# Reading an antibody interface with NAD kinase

The target is NAD kinase (nadK) from Syntrophomonas wolfei subsp. wolfei: MKIILVNNRFKENTEKKAQEIAGQLSALNVEVIIDNGLDEPYAGTVDFIMVLGGDGTMLRAARRYGQRAIPVLGVNMGTVGFLSNIEINELAEYLPLILREEYSLEARMMLEVAVFQQQSLLTRVFCLNELLLRSNSPRMLSFALEISGQKLEPYRGDGLIVSTTTGSTAYSLSAGGPIADPQLDAFIVTPVASHIINKRPLVVSPEREISLHLLEEREAIIGIDGQIKMDFGAENRVLIKRAPHPLLMVNLKAKPFFTSIDRSLQRQ

The starting binder is an antibody Fv: VH: EVQLVQSGAEVKKPGASVKVSCKASGYTFTSYAIHWVRQAPGQGLEWIGGINTYTGDTTYRRKFQGRVTMTADTSTSTVYMELSSLRSEDTAVYYCARDEGYYDYLSGTFDYWGQGTLVTVSS VL: DVQVTQSPSSLSASVGDRVTITCRSSQSLVYSEGNTYLSWYLHKPGKAPQLLIYDVSNRFSGVPDRFSGSGSGTDFTLTISSLQPEDFATYYCLQATHFPLTFGQGTKVEIK

The two are predicted to dock like this:
């Protein structure tokens, strides 16, 4: 059995704990690859991914490995987020179940994002939460949104968010988007500080293709999961689709989504 | 308009503690981490640590581990840094700064800064 | 700890001059998905530091076009294409790819 341990580069105790867990697993004849983000993603066959950290560490793991249909377990190293399943001090209790593959999987939709310069593909990335288009200056953007070839009236404002249902509790929520059940597949399109009063958030079928481009020369940024940033100008466009594969999240311990919302909203 | 406003200057004796506040406004407080950076007289900038304002998780530079405590009060949108067992070499201007990273993903890019708080430790 | 060394430590220049400051890291600053967490700050006495450049080359919102960043791996450069009177300050690079976060020692730019 081969496992990837994904951890955070900043938390010294997370690194130390990852080495301890790797040692324990090696004693059980489990081969362990540690991914702290400093090396290229492991390209070989892997049976399981264990994320040691919070939602941000899970987002990186999802972008690196989410299209490979590998089970991913979130292990909380602190306060519980939306994407963790078990606590670090519970790992020894659940490890026999992990090794016997006695767990259920929850599928979470991902986005496929393709950025073009004119007709040329610059990059293709995947994301779990959202794509953010935003202004990189004090000036507003003027931009076009197309949904499956249907051109909407131009947008004017600070930007736009295209999120998954998993991402509905992230930037989209702060910008006025709805909370969505992450078991649903949908795009949530949320304007950011729109100057056009009738531009409401949209919930869109996952079978649609979403296209964005600027209508004026402006400095803009495309953000992916709040972690990857790319310059975006009038010569660029972005195409967004449902990714070919969902993230396969391991469920060992019940984590009621709606109870978690109440706690998160109270912290707002 | 993003603003970070810090508490006023402090004079302390060696062995005491100091608690500096940093009040945030103009953005969703719990969406961004806060870091602390100091500058001793005639020296460069030195990173102390950071706090995730949503989870309360902290990360400290090793030399400050055990002497520094960072906390966040979401009801007032305020972060606190307490430094204990003060020494004369802790005399510095202390800055809070916002990490532009979202959630617990720390980018370590400090887009907005507080005005600074002078802490003087004199024996 | 990753060492970050700036060069020069100080310089004197006239308004209109092109100014170049280098930042060298003891280890590669390339992270996941090509992210390179190297940023540049301007600091004037009695004022808060200000972000100029993030991710090596991206200008922060509101920063004038005369500021640009470049480099890769371990070697990075901040360029001021035409120095202005308000650019008299100390400049710092920061690496955030590796724990702990480390600043360069600073470069003081003085107007002749």

Binder residues are marked HC (heavy chain) or LC (light chain) and numbered sequentially along each chain, not by an antibody scheme. Unmarked residues belong to the target.

The site includes a loop bearing Arg9, Phe10 and Lys11, a helix running from Asp55 to Arg64, and surfaces around Ala170 and Lys229. HC CDR3 reaches Phe10, Gly56 and Ala170, while LC CDR1 lies against the helix's arginines. Every structure and binding verdict here comes from computation, not measurement. Each round mutates the baseline, the best design so far.

## The heavy chain near Arg267 and Phe10

What is the expected effect of HC Thr53Tyr, HC Tyr54His and LC Arg59His on binding?

Little change is expected, and the baseline stays. HC Tyr54 packs against Arg267, whereas both new HC residues hydrogen-bond to it through their backbones. LC His59 gives up a salt bridge to Glu219 and only grazes Asn136. The gains and losses may cancel.

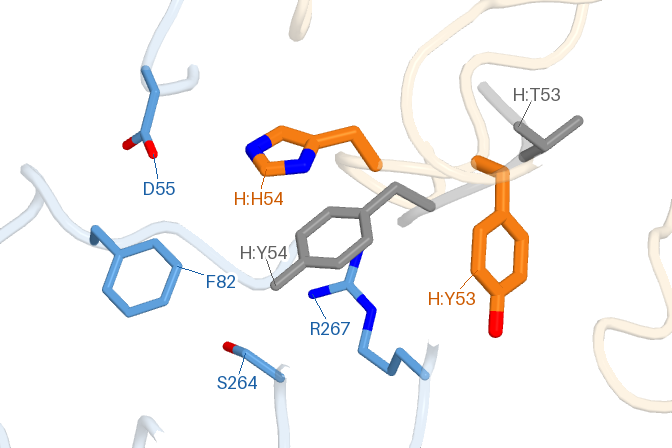
HC Tyr54His and HC Thr53Tyr, with old side chains gray, new ones orange, and target residues Asp55, Phe82, Ser264 and Arg267 blue. Throughout, dashed lines are the polar contacts of just the one model drawn; a bond that most other predictions lack is treated as absent in the text.

Are HC Ser31Asp, HC Gly101Ser and HC Leu106Phe likely to strengthen binding?

Yes, they are predicted to, and all three enter the baseline. HC Phe106 keeps the leucine's packing against Phe10 and its backbone hydrogen bond to Arg9. HC Asp31 has no lasting contact, and HC Ser101 only brushes Tyr171. Nearby, HC Glu100 gains a salt bridge to Arg134, while HC Tyr102 gains packing against Leu59 and a hydrogen bond to Asn129. The benefit may come from how the whole loop sits.

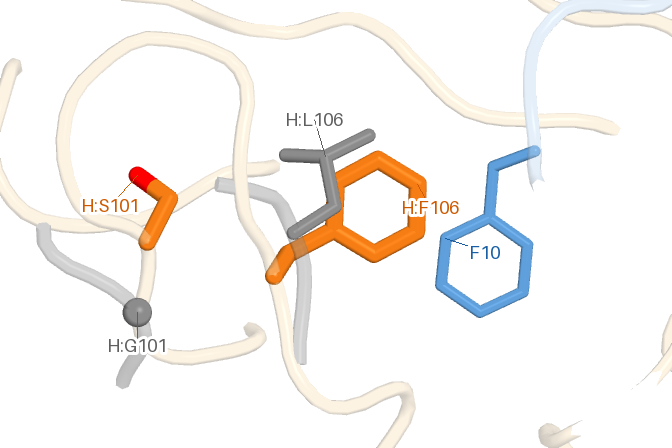
HC Leu106Phe and HC Gly101Ser, shown with target Phe10.

Plainly put, do HC Asn52Ser and HC Phe106Leu help or harm binding?

They are predicted to harm it greatly and are dropped. HC position 52 has no steady contact either way, and HC Leu106 still meets Arg9 and Phe10. HC Tyr102, however, loses Leu59, and its hydrogen bonds to Asn129 and Glu130 pass to HC Tyr103. That rearrangement may be costly, but neither mutation can be singled out.

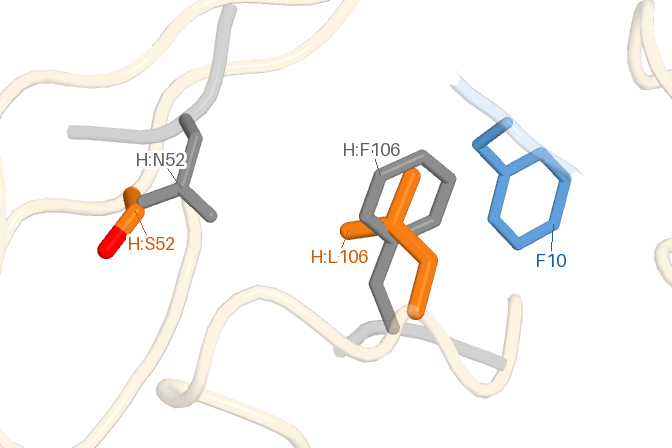
HC Phe106Leu and HC Asn52Ser, shown with target Phe10.

Were the binder to carry HC Thr30Asp, HC Thr59Tyr and HC Phe106Leu, how would it fare?

Likely better than the baseline, which it replaces. HC Thr59 scarcely reaches Phe10 and Lys11, but the larger tyrosine packs against both, a plausible source of the gain. HC Asp30 merely skims Arg267, and HC Leu106 preserves its position's contacts. Leucine there is thus compatible with an improvement, despite the previous round.

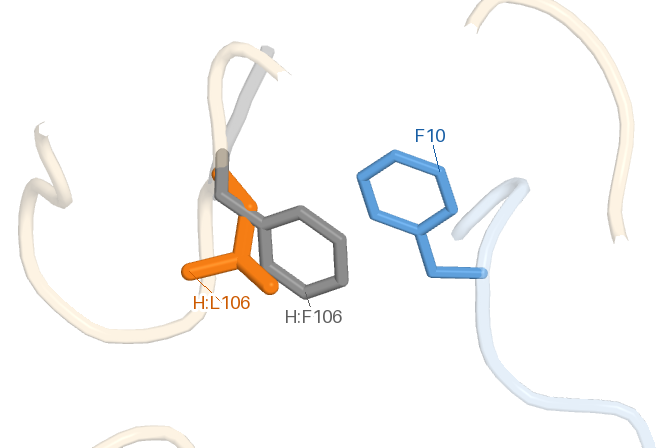
HC Phe106Leu beside target Phe10.

What effect should HC Asp30Thr and HC Asp99Gly have on binding?

Essentially none is expected, so neither is kept. HC Thr30 turns a glancing contact with Arg267 into packing and a hydrogen bond, while HC position 99 has no steady partner before or after. Losses elsewhere, including the backbone hydrogen bond from HC Thr55 to Thr79, may offset the gain.

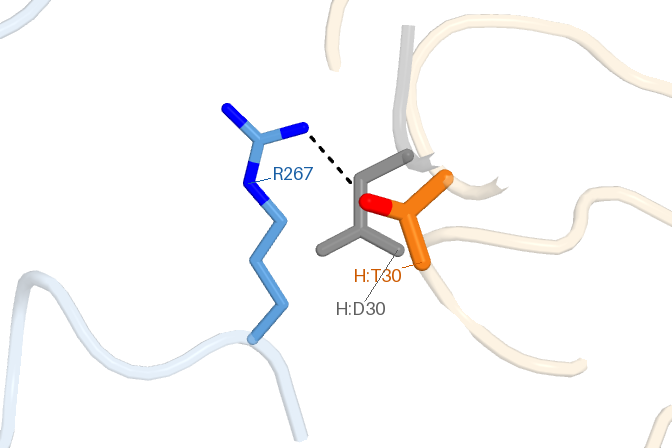
HC Asp30Thr beside target Arg267.

## Around Gly54 and Thr79

Are HC Asp104Leu, LC Asn35Leu and LC Phe99Tyr likely to tighten binding?

No, they are predicted to weaken it severely, and the baseline stands. HC Asp104 hydrogen-bonds to Asn8, Thr57 and the backbone of Gly54, Gly56 and Thr57. LC Asn35 bonds to the Gln227 backbone, and LC Phe99 rests against Phe10. The mutant cannot be placed reliably, so its contacts are unknown. A carboxylate suits the exposed backbone amides at the start of a helix, and leucine cannot replace it. That makes HC Asp104Leu the leading suspect, though it is not tested alone.

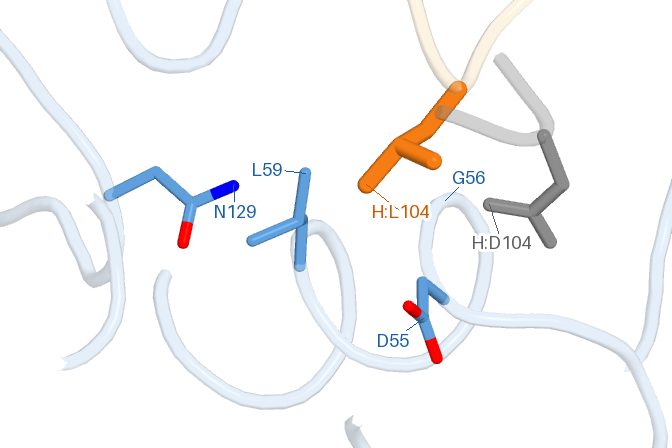
HC Asp104Leu near target Asp55, Gly56, Leu59 and Asn129, with the old binder laid onto the new pose.

Do HC Asp30Gln, HC Asp57Trp, HC Ser101Met and LC Ala96Met help or harm?

They harm predicted binding and are set aside. HC Trp57 packs against Lys11, Gly53 and Met77 and bonds to the Met77 backbone, but forfeits the aspartate's salt bridge to Lys11. HC Glu100 also loses its bridge to Lys229. HC Gln30 and HC Met101 make little or no contact, and LC Met96 keeps the backbone bond to Arg9. The added packing may not repay the lost charge pairs.

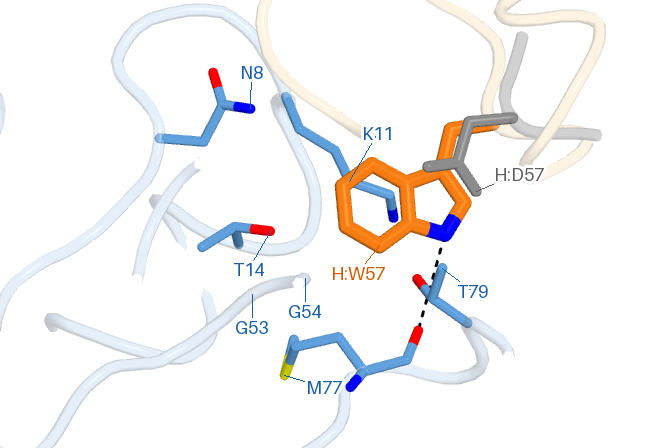
HC Asp57Trp among target residues including Lys11, Gly53, Met77 and Thr79.

How would a binder carrying HC Asp30Thr, HC Thr55Asp and HC Gly56Ser compare with the baseline?

Likely worse, so nothing carries forward. HC Asp55 packs against Thr79 but lacks the threonine's backbone hydrogen bond to it. HC Ser56 grazes Arg267, and this time HC Thr30 finds no steady partner. HC Tyr54 trades packing against Arg267 for hydrogen bonds to Arg267 and the Val80 backbone, suggesting a less favorable seating of HC CDR2.

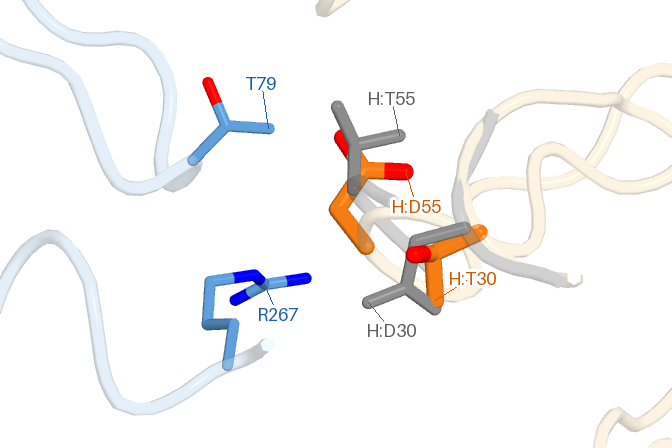
HC Thr55Asp and HC Asp30Thr, shown with target Thr79 and Arg267.

## Ala170 and the Lys229 strand

What are HC Tyr103Phe, LC Asn58Arg and LC Thr97Asp expected to do to binding?

They are expected to diminish it sharply and are not adopted. HC Phe103 packs against Asp55 and Ala170 just as tyrosine does. LC Arg58 turns a faint contact with Asp231 into a salt bridge and also engages Lys229. However, LC Asp97 loses the backbone hydrogen bond to Arg9, LC Tyr31 lets go of Asn36, and LC Glu33 stops packing against Arg63. Disturbing this patch may outweigh the new bridge.

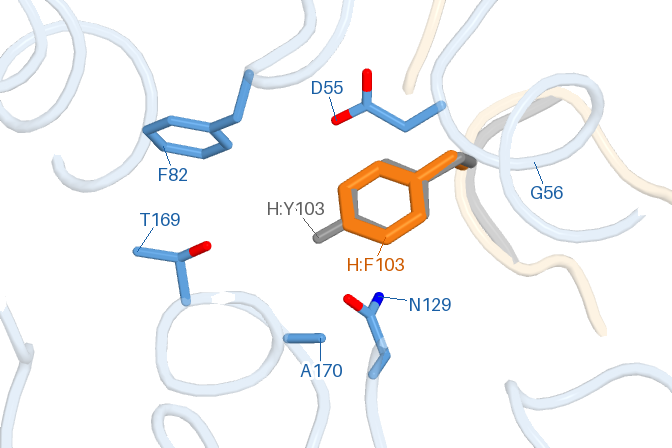
HC Tyr103Phe among target residues including Asp55, Asn129 and Ala170.

Are HC Tyr103Phe, HC Leu106Met, LC Asn35Ser, LC Asn58Arg and LC Phe60Leu predicted to strengthen binding?

Yes, that is the prediction, and this design becomes the baseline. The long, positive LC Arg58 pairs with Asp231 and packs against Ile221 and Lys229, plausibly supplying the gain. HC Phe103 and HC Met106 retain their predecessors' contacts, LC Ser35 loses a hydrogen bond to the Gln227 backbone, and LC position 60 remains without a steady partner. Because HC Phe103 and LC Arg58 appear in both rounds, suspicion for the previous loss falls on LC Thr97Asp.

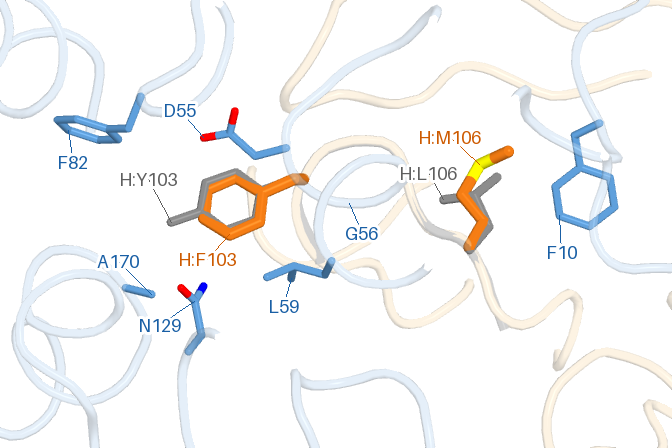
HC Tyr103Phe and HC Leu106Met, with target residues including Phe10, Asp55 and Ala170.

## The CDR3 loops around Phe10

In plain terms, do HC Ser101Gly and HC Met106Leu help or harm binding?

The prediction is harm, so the baseline holds. HC Leu106 keeps the Arg9 and Phe10 contacts, and neither residue at HC position 101 touches the target steadily. Yet HC Tyr102 loses its packing against Leu59 and its hydrogen bonds to Asn129 and Glu130. Flexible glycine may leave its neighbor less well positioned.

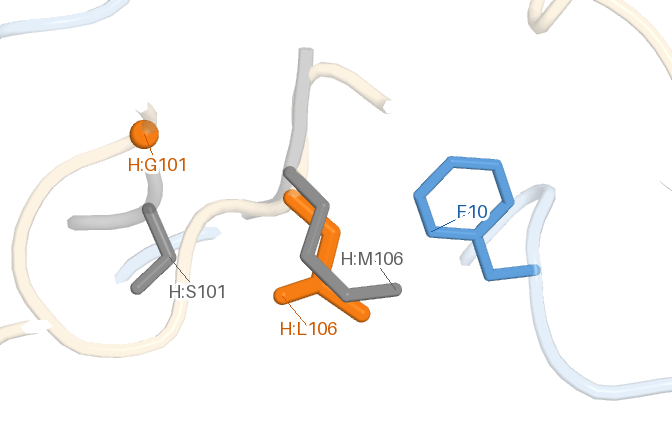
HC Met106Leu and HC Ser101Gly, shown with target Phe10.

Were the binder to carry HC Ser101Gln, LC Leu60Val and LC Leu101Ile, how would it do?

Likely on par with the baseline, which is retained. LC Ile101 lies against Phe10 as leucine does, and the other two positions lack steady contacts before and after. HC position 101 apparently need not be serine.

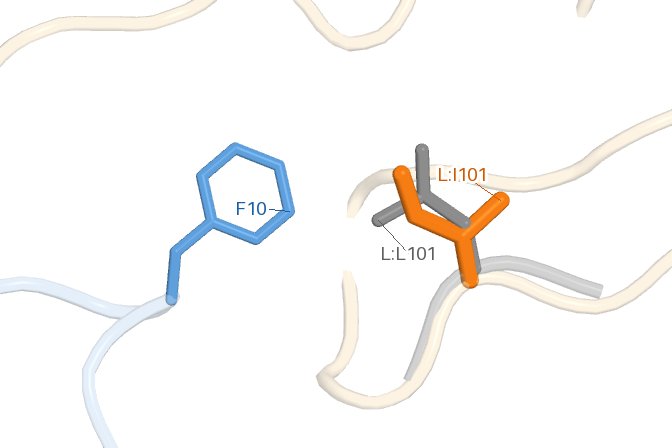
LC Leu101Ile beside target Phe10.

What is the expected effect of HC Met106Leu and LC His98Tyr?

No real effect on binding is expected, and neither is kept. LC Tyr98 takes over the histidine's packing against Leu38, and HC Leu106 maintains the Arg9 and Phe10 contacts. HC Tyr59 slips off Lys11 without an evident net cost.

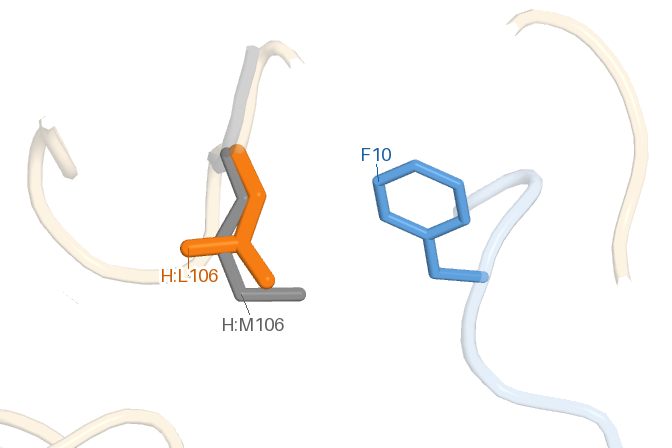
HC Met106Leu beside target Phe10.

Are HC Met106Leu and HC Gly108Ala likely to strengthen binding?

No, they are predicted to be neutral, and the baseline is unchanged. HC Ala108 packs against Phe10, which glycine hardly reaches, while HC Leu106 again matches methionine's contacts. These neutral results with leucine suggest that HC Ser101Gly drives the loss when the two are paired.

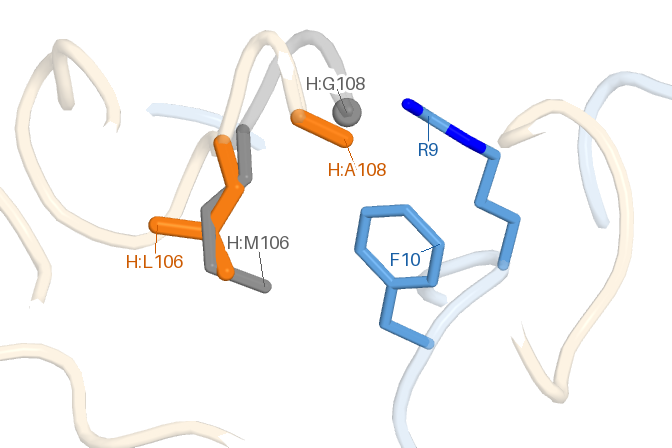
HC Met106Leu and HC Gly108Ala, shown with target Arg9 and Phe10.

## The whole interface

The best design comes from the tenth round: VH: EVQLVQSGAEVKKPGASVKVSCKASGYTFDDYAIHWVRQAPGQGLEWIGGINTYTGDTYYRRKFQGRVTMTADTSTSTVYMELSSLRSEDTAVYYCARDESYFDYMSGTFDYWGQGTLVTVSS VL: DVQVTQSPSSLSASVGDRVTITCRSSQSLVYSEGSTYLSWYLHKPGKAPQLLIYDVSRRLSGVPDRFSGSGSGTDFTLTISSLQPEDFATYYCLQATHFPLTFGQGTKVEIK

It carries HC Thr30Asp, HC Ser31Asp, HC Thr59Tyr, HC Gly101Ser, HC Tyr103Phe, HC Leu106Met, LC Asn35Ser, LC Asn58Arg and LC Phe60Leu. It is predicted to bind far better than the starting design, with a confidently modelled interface.

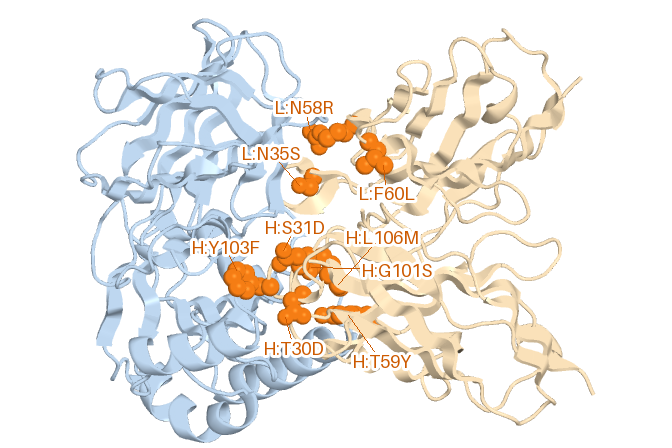
The final complex, with the target pale blue, the binder pale orange, and side chains that differ from the start as orange spheres.

At the center of the site, the predictions favor HC Asp104 against the backbone around Gly56, HC Tyr102 reaching Leu59, Asn129 and Glu130, and an aromatic ring at HC position 103. Around Phe10 they favor aromatic or aliphatic side chains: HC Tyr59, LC Phe99, leucine or isoleucine at LC position 101, and a sizeable hydrophobic residue at HC position 106. LC Tyr31 and LC Ser32 hold the surface around Gly37 and Arg60.

The predictions also favor complementary charges: HC Asp57 with Lys11, HC Arg62 with Glu12, LC Glu33 with Arg63, and LC Arg58 with Asp231.

They argue against leucine at HC position 104, tryptophan at HC position 57, glycine at HC position 101, and aspartate at HC position 55 or LC position 97, though each warning is inferred from combined mutations. In these models, extra contacts are no guarantee of improvement, especially when existing salt bridges or hydrogen bonds are lost in exchange.